A beta sheet is an awkward surface to grip. It has no deep pocket, so a binder must cover scattered nonpolar side chains while accommodating the polar and charged groups between them. Here the sheet, with its adjoining loops and a short helical turn, belongs to the iron donor protein CyaY from Burkholderiales, and the binder is a 63-residue miniprotein that lays two helices across it. All structures and effects on binding described here are computational predictions, not measurements.

Target sequence: MAHSDSPAQRLTLNDLDYHQRTHAILAAVEKHLDRWLEEDVVDIDSQRNGGLLELKLPGGSAIILNTQPPLQELWLACRAGGYHFACMADAAHPQGQWRDTKTGALFTEVLAQALSDQAGMALTLDLPQ

Starting binder: MFEDFFKKLNKKKKEELEQALEQYEIIKRILMEMAENGDEDDFEPVLKALEESFEEAVEKLLQ

The two are predicted to dock like this:
Amino acid sequence: MAHSDSPAQRLTLNDLDYHQRTHAILAAVEKHLDRWLEEDVVDIDSQRNGGLLELKLPGGSAIILNTQPPLQELWLACRAGGYHFACMADAAHPQGQWRDTKTGALFTEVLAQALSDQAGMALTLDLPQ
Amino acid sequence: MFEDFFKKLNKKKKEELEQALEQYEIIKRILMEMAENGDEDDFEPVLKALEESFEEAVEKLLQ
């Protein structure tokens, strides 16, 4: 049984804030990919169309990120499965963090694991929320 | 399959489902194009995940 004083709550964001936060996340992912390519770490191609970000990994596998405005969610599809994230606030993060709606796992951590698995090397991310 | 379903929804839910369906079709087309140029074993699990995610989205929007 959890003994937290402030259990996480799903936030309802206004449409502009939802858009700005999710698109900032996608842009930050793109920056990581560009840096990794520039530094000869790994070559992951990407293509962006609004709230959709497609990643093509070495070896030919894919990772798909997309926004879902009607649900206020951020989605990830990868070799391991499909994941849905919502903005969840607690006392430590009153602005919210993007967490898996089923498990509570952080988006940043789930995406880093998917990238690492499909790239065959350890990769880490630092993303806005 | 979804056309009959749309006939029974109020306008707001219909628009939300149409947006989700449009996004699903775009992503599906992208994955199919990638699979044509690559190894299907690398793309089939992602396509399955996409299909399951879309079914879940339909369920959530109908609540």

Each round makes substitutions in the parent, the best binder so far, and is judged against it.

## Round 1: L61N

According to the structural model, L61N decreases binding to the target. In the parent, Leu61 sits near the end of helix 2, against the target's Pro70 and Leu71. Asparagine brings a polar amide to this nonpolar spot and probably covers it poorly. The variant cannot be placed reliably on the target, and leucine stays.

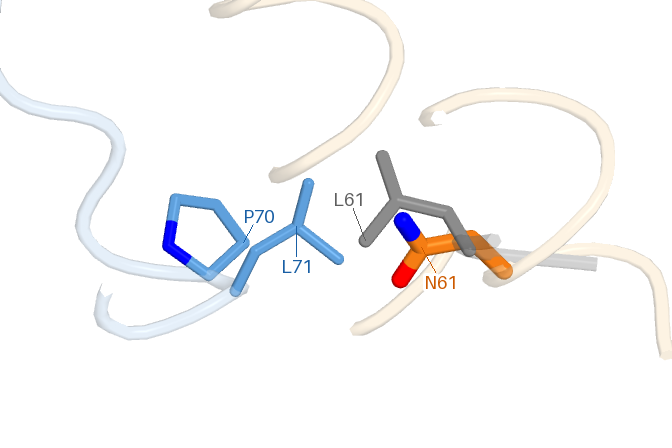
L61N overlaid on the parent's pose near target Pro70 and Leu71, with the old side chain in gray, the new one in orange and target residues in blue. Each close-up shows one of several predicted models, with close polar atoms joined by dashes; the text follows the consensus of the predictions, so the two can differ.

## Round 2: L61F

In the L61F variant, predicted binding is weaker than in the parent. Phenylalanine preserves the nonpolar character facing target Pro70 and Leu71, yet no dependable complex emerges. Taken with asparagine, this suggests that leucine's size and shape matter as well as its hydrophobicity. The parent is unchanged.

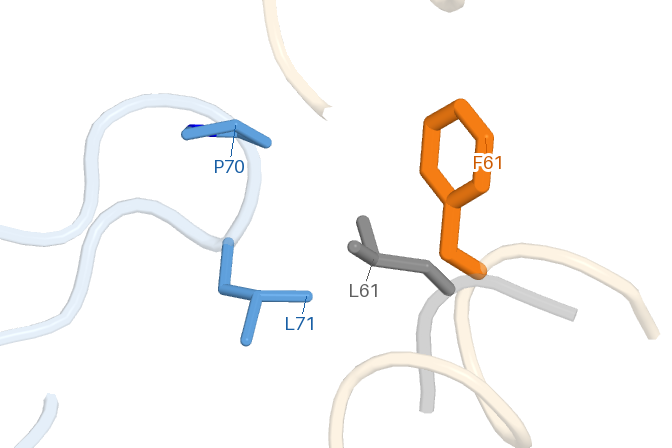
L61F beside target Pro70 and Leu71.

## Round 3: Q23T + P45Q

If you make Q23T + P45Q, predicted binding goes down. The parent's Gln23, on helix 1, hydrogen-bonds to target Asn66, Gln68 and the backbone of Thr67, while its Pro45, early in helix 2, rests against target Arg79. Threonine may be too short to reach glutamine's partners. However, the variant's placement is uncertain and the substitutions come together, so neither can be singled out. Both are dropped.

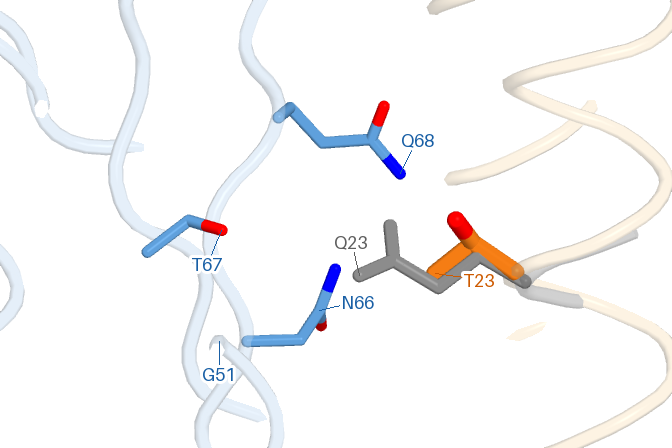
Q23T with target Asn66, Thr67 and Gln68.

## Round 4: K60M

The model predicts that K60M decreases binding. Lys60, on the binder's helix 2, touches target Leu71, forms a salt bridge with target Glu73 and hydrogen-bonds to target His84. Methionine resembles lysine's nonpolar stem but lacks its charged tip, so the lost polar contacts may matter in this parent. The variant has no well-defined binding position and is discarded.

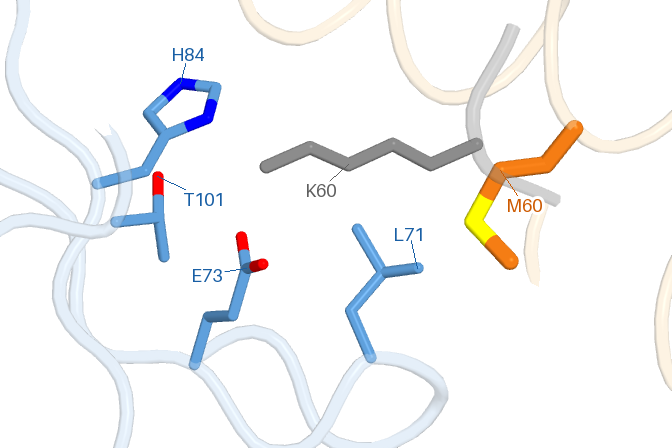
K60M overlaid on the parent's pose, with target Leu71, Glu73 and His84.

## Round 5: L31S

With L31S, the computed hold on the target is weaker than the parent's. Leu31 on helix 1 of the binder meets Ile64, a nonpolar residue on the target's sheet. Small, polar serine would probably leave that surface uncovered, although the modelled complex is too uncertain to show it. Leucine is retained.

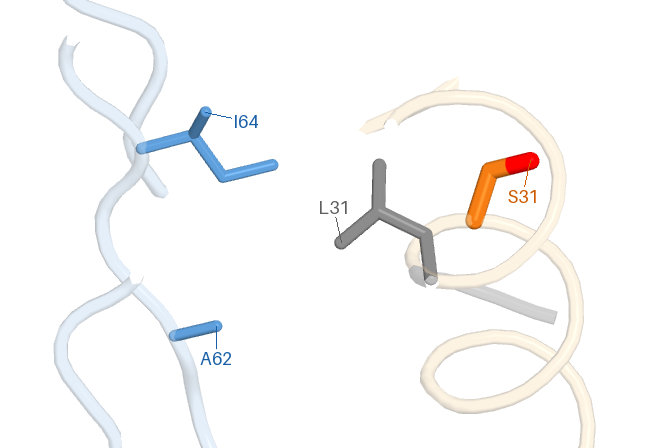
L31S near target Ala62 and Ile64.

## Round 6: F43Q

Make F43Q, and predicted binding stays about where it was. The binder's Phe43, near the start of helix 2, lies against target Ala62. Glutamine instead hydrogen-bonds to the target backbone at Gly60 and Ala62. The exchange appears roughly even, perhaps because polar groups must give up water before they can bond to each other. The parent keeps phenylalanine.

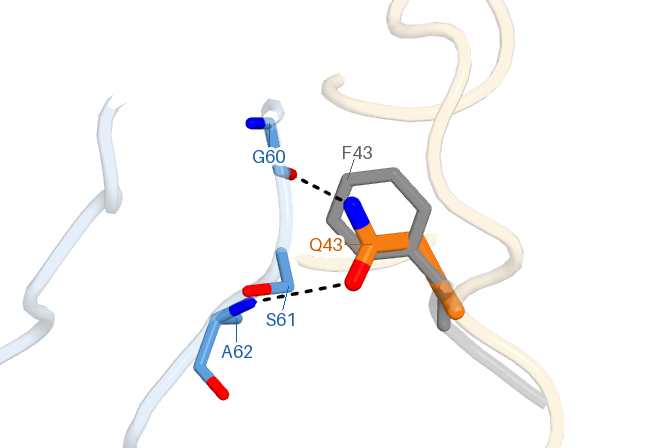
F43Q with target Gly60, Ser61 and Ala62.

## Round 7: L31F

In the model, L31F decreases binding. The binder's contact between Leu31 and target Ile64 gives way to an arrangement too doubtful to interpret. Since a small polar residue and a large aromatic one both fare worse, the position seems to prefer leucine's intermediate, aliphatic shape. The substitution is dropped.

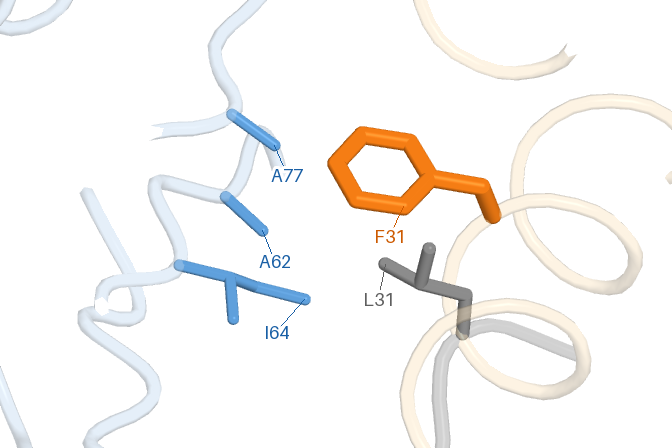
L31F among target Ala62, Ile64 and Ala77.

## Round 8: A57K

The A57K variant is expected to bind more weakly than the parent. Ala57 on the binder's helix 2 sets its methyl group against target Trp75. An alanine contact implies a close approach, which may leave little room for a long, charged lysine. No credible bound arrangement is found, and alanine stays.

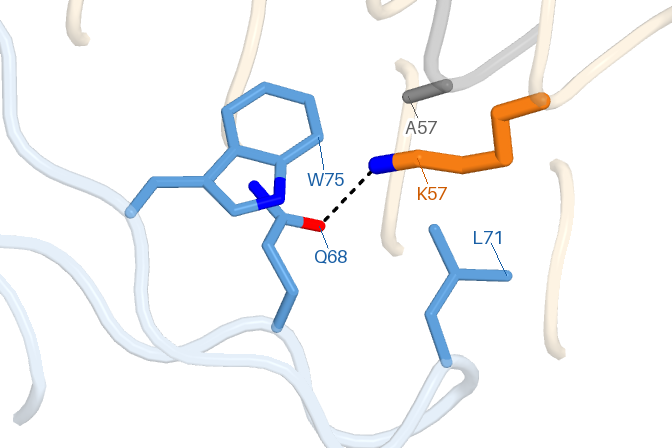
A57K near target Gln68, Leu71 and Trp75.

## Round 9: F54V

If you introduce F54V, computed binding falls. Phe54 on helix 2 of the binder only grazes target Trp75, and the variant's placement is unresolved, so the contacts do not explain the loss. The ring may help brace the binder's own helices, and valine is also a poorer helix former. Phenylalanine is kept.

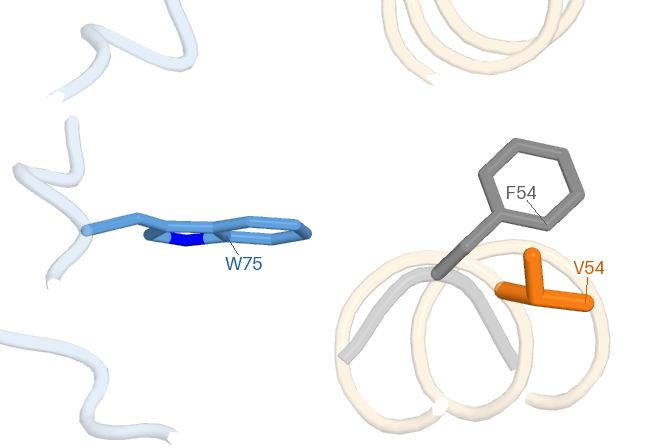
F54V overlaid on the parent's pose beside target Trp75.

## Round 10: E16D + D42E

According to the model, E16D + D42E increases binding. On helix 1, the shorter Asp16 keeps its predecessor's contact with target Pro70. On helix 2, Glu42 still touches target Ser61 and adds a salt bridge to target Arg79.

Both substitutions preserve charge and alter reach by one methylene group. The new bridge is a plausible source of the gain, but neither change is tested alone. Both pass into the new parent.

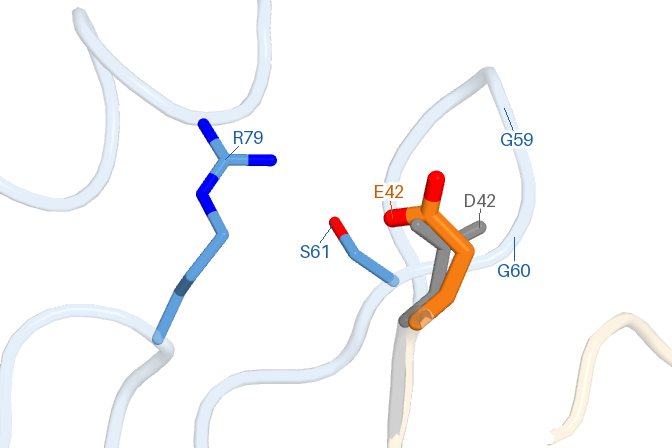
D42E with target Gly59, Gly60, Ser61 and Arg79.

## Round 11: F43Y

In the F43Y variant, modelled binding is about as strong as in the parent. The binder's Phe43 now lies along target Gly60, Ser61 and Ala62. Tyrosine keeps the glycine and alanine contacts, loses the serine contact and hydrogen-bonds to the backbone of target Gly60. As with glutamine, a hydrogen bond here brings no clear benefit, and the parent stands.

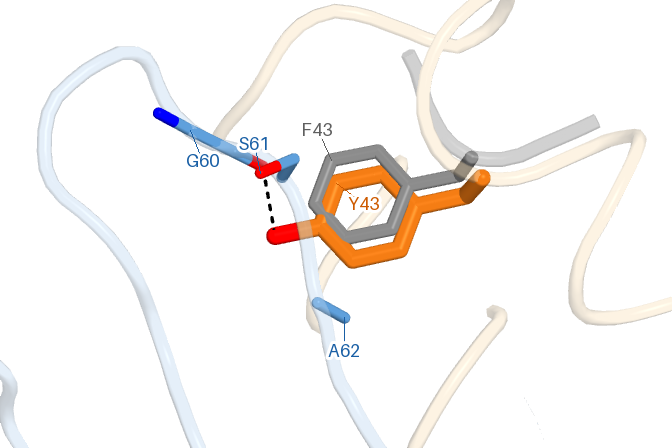
F43Y beside target Gly60, Ser61 and Ala62.

## Round 12: P45R + A49L

Make P45R + A49L, and predicted binding drops sharply. On the parent's helix 2, Pro45 touches target Arg79 and Ala49 sits against target Gly81. An arginine at 45 could repel the target's arginine, while a leucine at 49 could push the helix away from a glycine that allows close approach. With no trustworthy structure and neither substitution made alone, either or both may be responsible. Neither is kept.

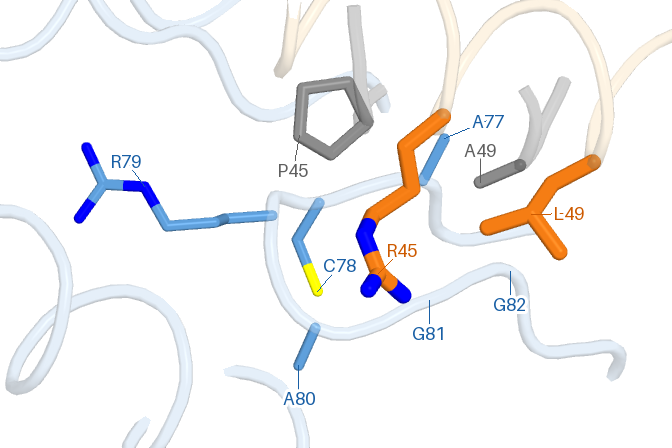
P45R + A49L along the target segment from Ala77 to Gly82.

## Round 13: A57R + L61V

The model has A57R + L61V decreasing binding. In this parent, Ala57 meets target Trp75 and Leu61 meets target Leu71, whereas the variant's contacts cannot be assigned with confidence. Arginine may crowd the first site, and valine may fall short of the second. Both readings agree with earlier rounds, but their shares cannot be separated. The pair is set aside.

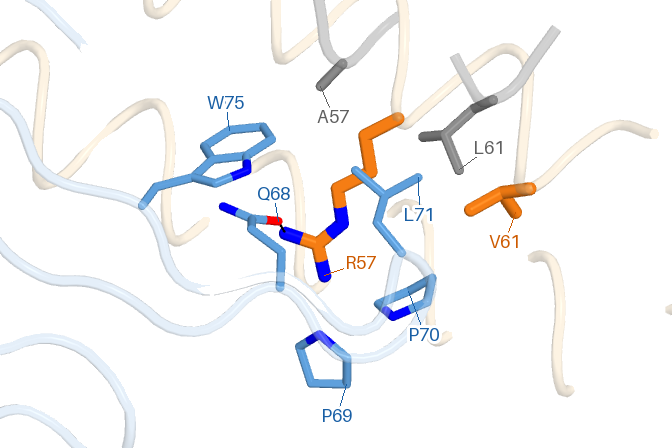
A57R + L61V with target Gln68, Pro70, Leu71 and Trp75.

## Round 14: A20I

With A20I, the predicted grip on the target is far stronger than the parent's. Ala20 on the binder's helix 1 scarcely reaches target Gln68, whereas isoleucine settles against both Gln68 and Pro70 of the target. The larger nonpolar side chain appears to fill space that alanine leaves empty.

Contacts on helix 2 shift too: binder Phe54 now rests against target Trp75, while binder Lys60 loses its hydrogen bond to target His84. Some of the gain may therefore come from how the whole binder sits. This variant becomes the parent.

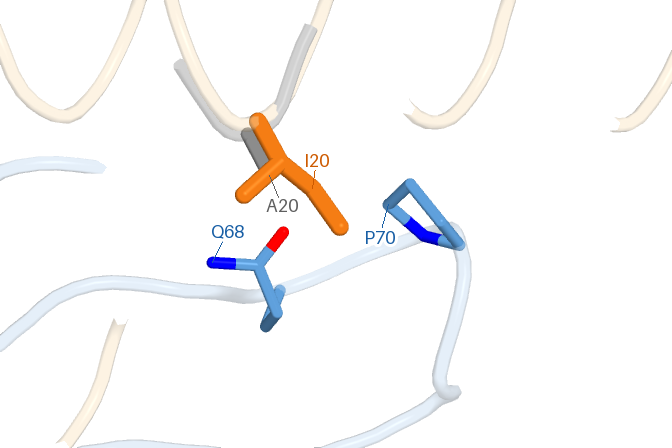
A20I beside target Gln68 and Pro70.

## Round 15: K60A

If you make K60A, expected binding hardly moves. The binder's Lys60 has a salt bridge to target Glu73, and alanine makes no lasting contact in its place, so the bridge seems dispensable here. The contrast with K60M may reflect the different replacement or the different parent, in which lysine has already lost its other contacts. With no clear gain, lysine stays.

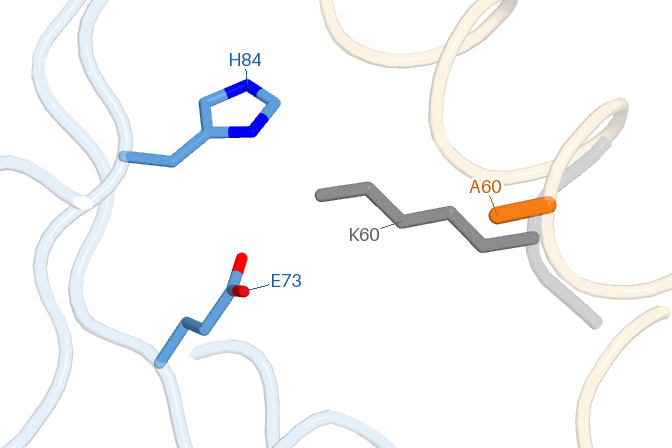
K60A with target Glu73 and His84.

## Round 16: A57H

According to the model, A57H greatly decreases binding. The binder's Ala57 lies against target Trp75, but histidine contacts target Gln68 and Leu71 instead. Binder Phe54 also loses its hold on that tryptophan. The ring probably cannot fit where the methyl group does, an inference consistent with the lysine and arginine variants. Alanine is retained.

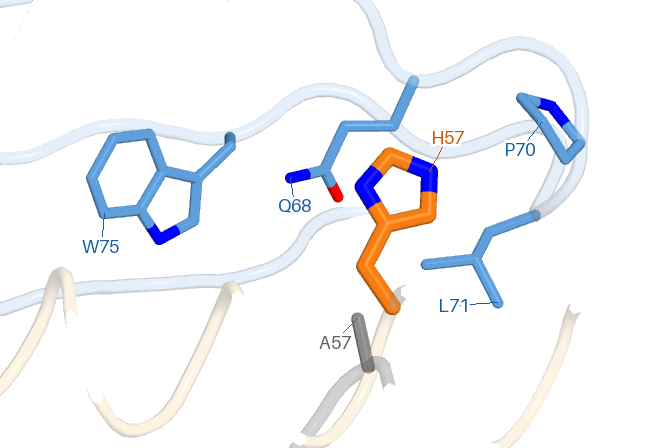
A57H among target Gln68, Pro70, Leu71 and Trp75.

## Round 17: F43L

In the F43L variant, computed binding is stronger than in the parent. Phenylalanine touches target Gly60 and Ala62, while leucine lies against target Ser61 and Ala62. Farther along helix 2, binder Ser53 gains a backbone hydrogen bond with target His84 and loses contact with target Trp75. A compact nonpolar side chain may seat the helix better than an aromatic ring or glutamine does. F43L is carried forward.

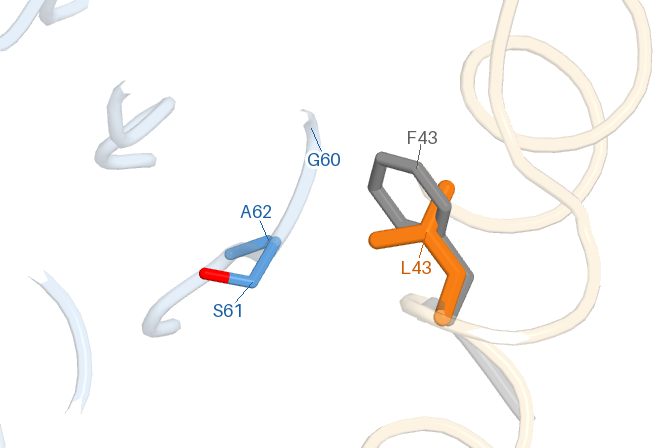
F43L with target Gly60, Ser61 and Ala62.

## Round 18: E42R

Make E42R, and predicted binding goes down. The binder's Glu42 touches target Ser61 and pairs with target Arg79. Arginine loses that salt bridge, lying along target Gly59, Gly60 and Ser61 and hydrogen-bonding to the Gly59 backbone.

Elsewhere, binder Met34, Leu50 and Ser53 gain contacts with target Glu54, Ala77 and Trp75, respectively. Target His84, however, loses its backbone hydrogen bond with binder Ser53 and its contact with binder Glu56. The additions apparently cannot offset these losses and the reversed charge, so glutamate stays.

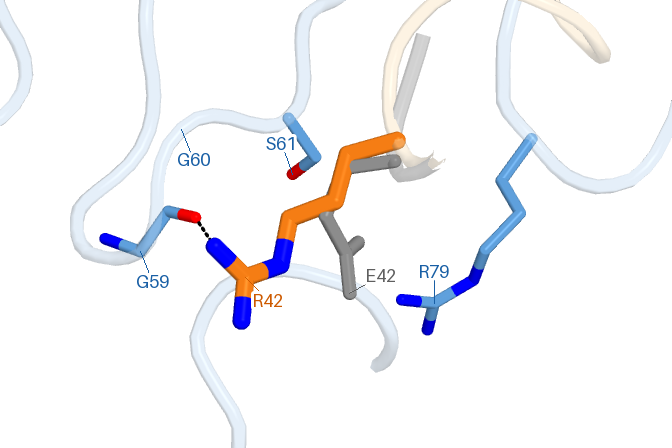
E42R near target Gly59, Gly60, Ser61 and Arg79.

## Round 19: L43Y

The model predicts that L43Y decreases binding. Tyrosine keeps leucine's contact with target Ala62 but trades target Ser61 for Gly60, whose backbone it hydrogen-bonds. Binder Ser53 and Leu61 regain contact with target Trp75 and Leu71, respectively. Meanwhile, binder Ile27 parts from target Ile64, and the backbone hydrogen bond between binder Ser53 and target His84 disappears. Restoring a ring seems to undo leucine's advantage, which fits the earlier tie between tyrosine and phenylalanine. Leucine is kept.

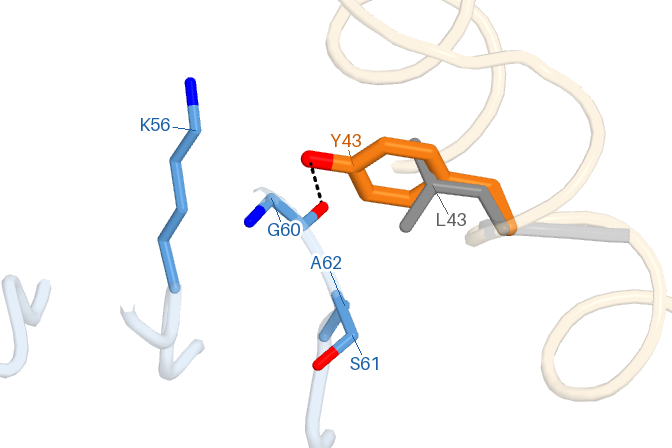
L43Y with target Lys56, Gly60, Ser61 and Ala62.

## The resulting design

The best design is the parent from round 17, carrying E16D + A20I + D42E + F43L. It is predicted to bind far better than the starting binder, and its interface is modelled with confidence.

Final binder: MFEDFFKKLNKKKKEDLEQILEQYEIIKRILMEMAENGDEDELEPVLKALEESFEEAVEKLLQ

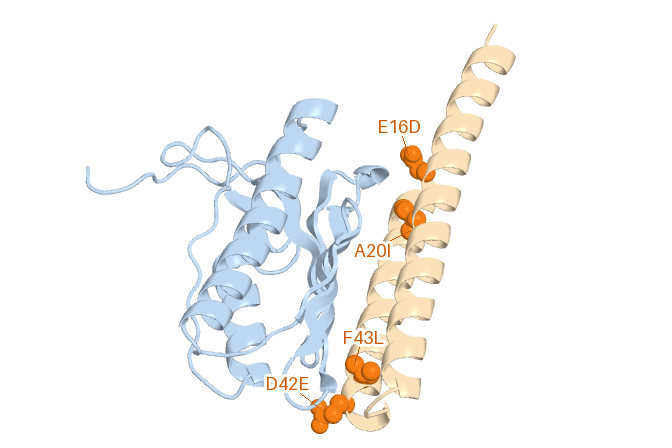
The whole final complex, with the target in pale blue, the binder in pale orange and side chains that differ from the start as orange spheres.

## What this target wants

On helix 1, the predictions favor a substantial nonpolar side chain at position 20, with isoleucine covering target Pro70, and leucine at 31 against target Ile64. Between them, binder Gln23 hydrogen-bonds to target Gln68 and the Thr67 backbone, and binder Ile27 covers target Leu52, Ile64 and Asn66. These last two look worth preserving, though no round isolates either.

On helix 2, they favor glutamate at 42, within reach of target Arg79, and leucine at 43. Target Trp75 is best served, among the residues tried, by binder Phe54 alongside a small Ala57. Binder Ser53 and Glu56, neither of them varied, engage target His84, and Glu56 also pairs with target Lys102. Leucine is preferred at binder position 61 in the starting design, but neither it nor Lys60 is a steady contact in the final one.

The predictions argue against bulk at binder position 57, positive charge at 42, serine or phenylalanine at 31, valine at 54, and enlarging Pro45 and Ala49 together. Nor do they reward extra hydrogen bonds from position 43. Overall, they favor adding nonpolar volume where a side chain falls short of the target and keeping residues small where the helix already lies close.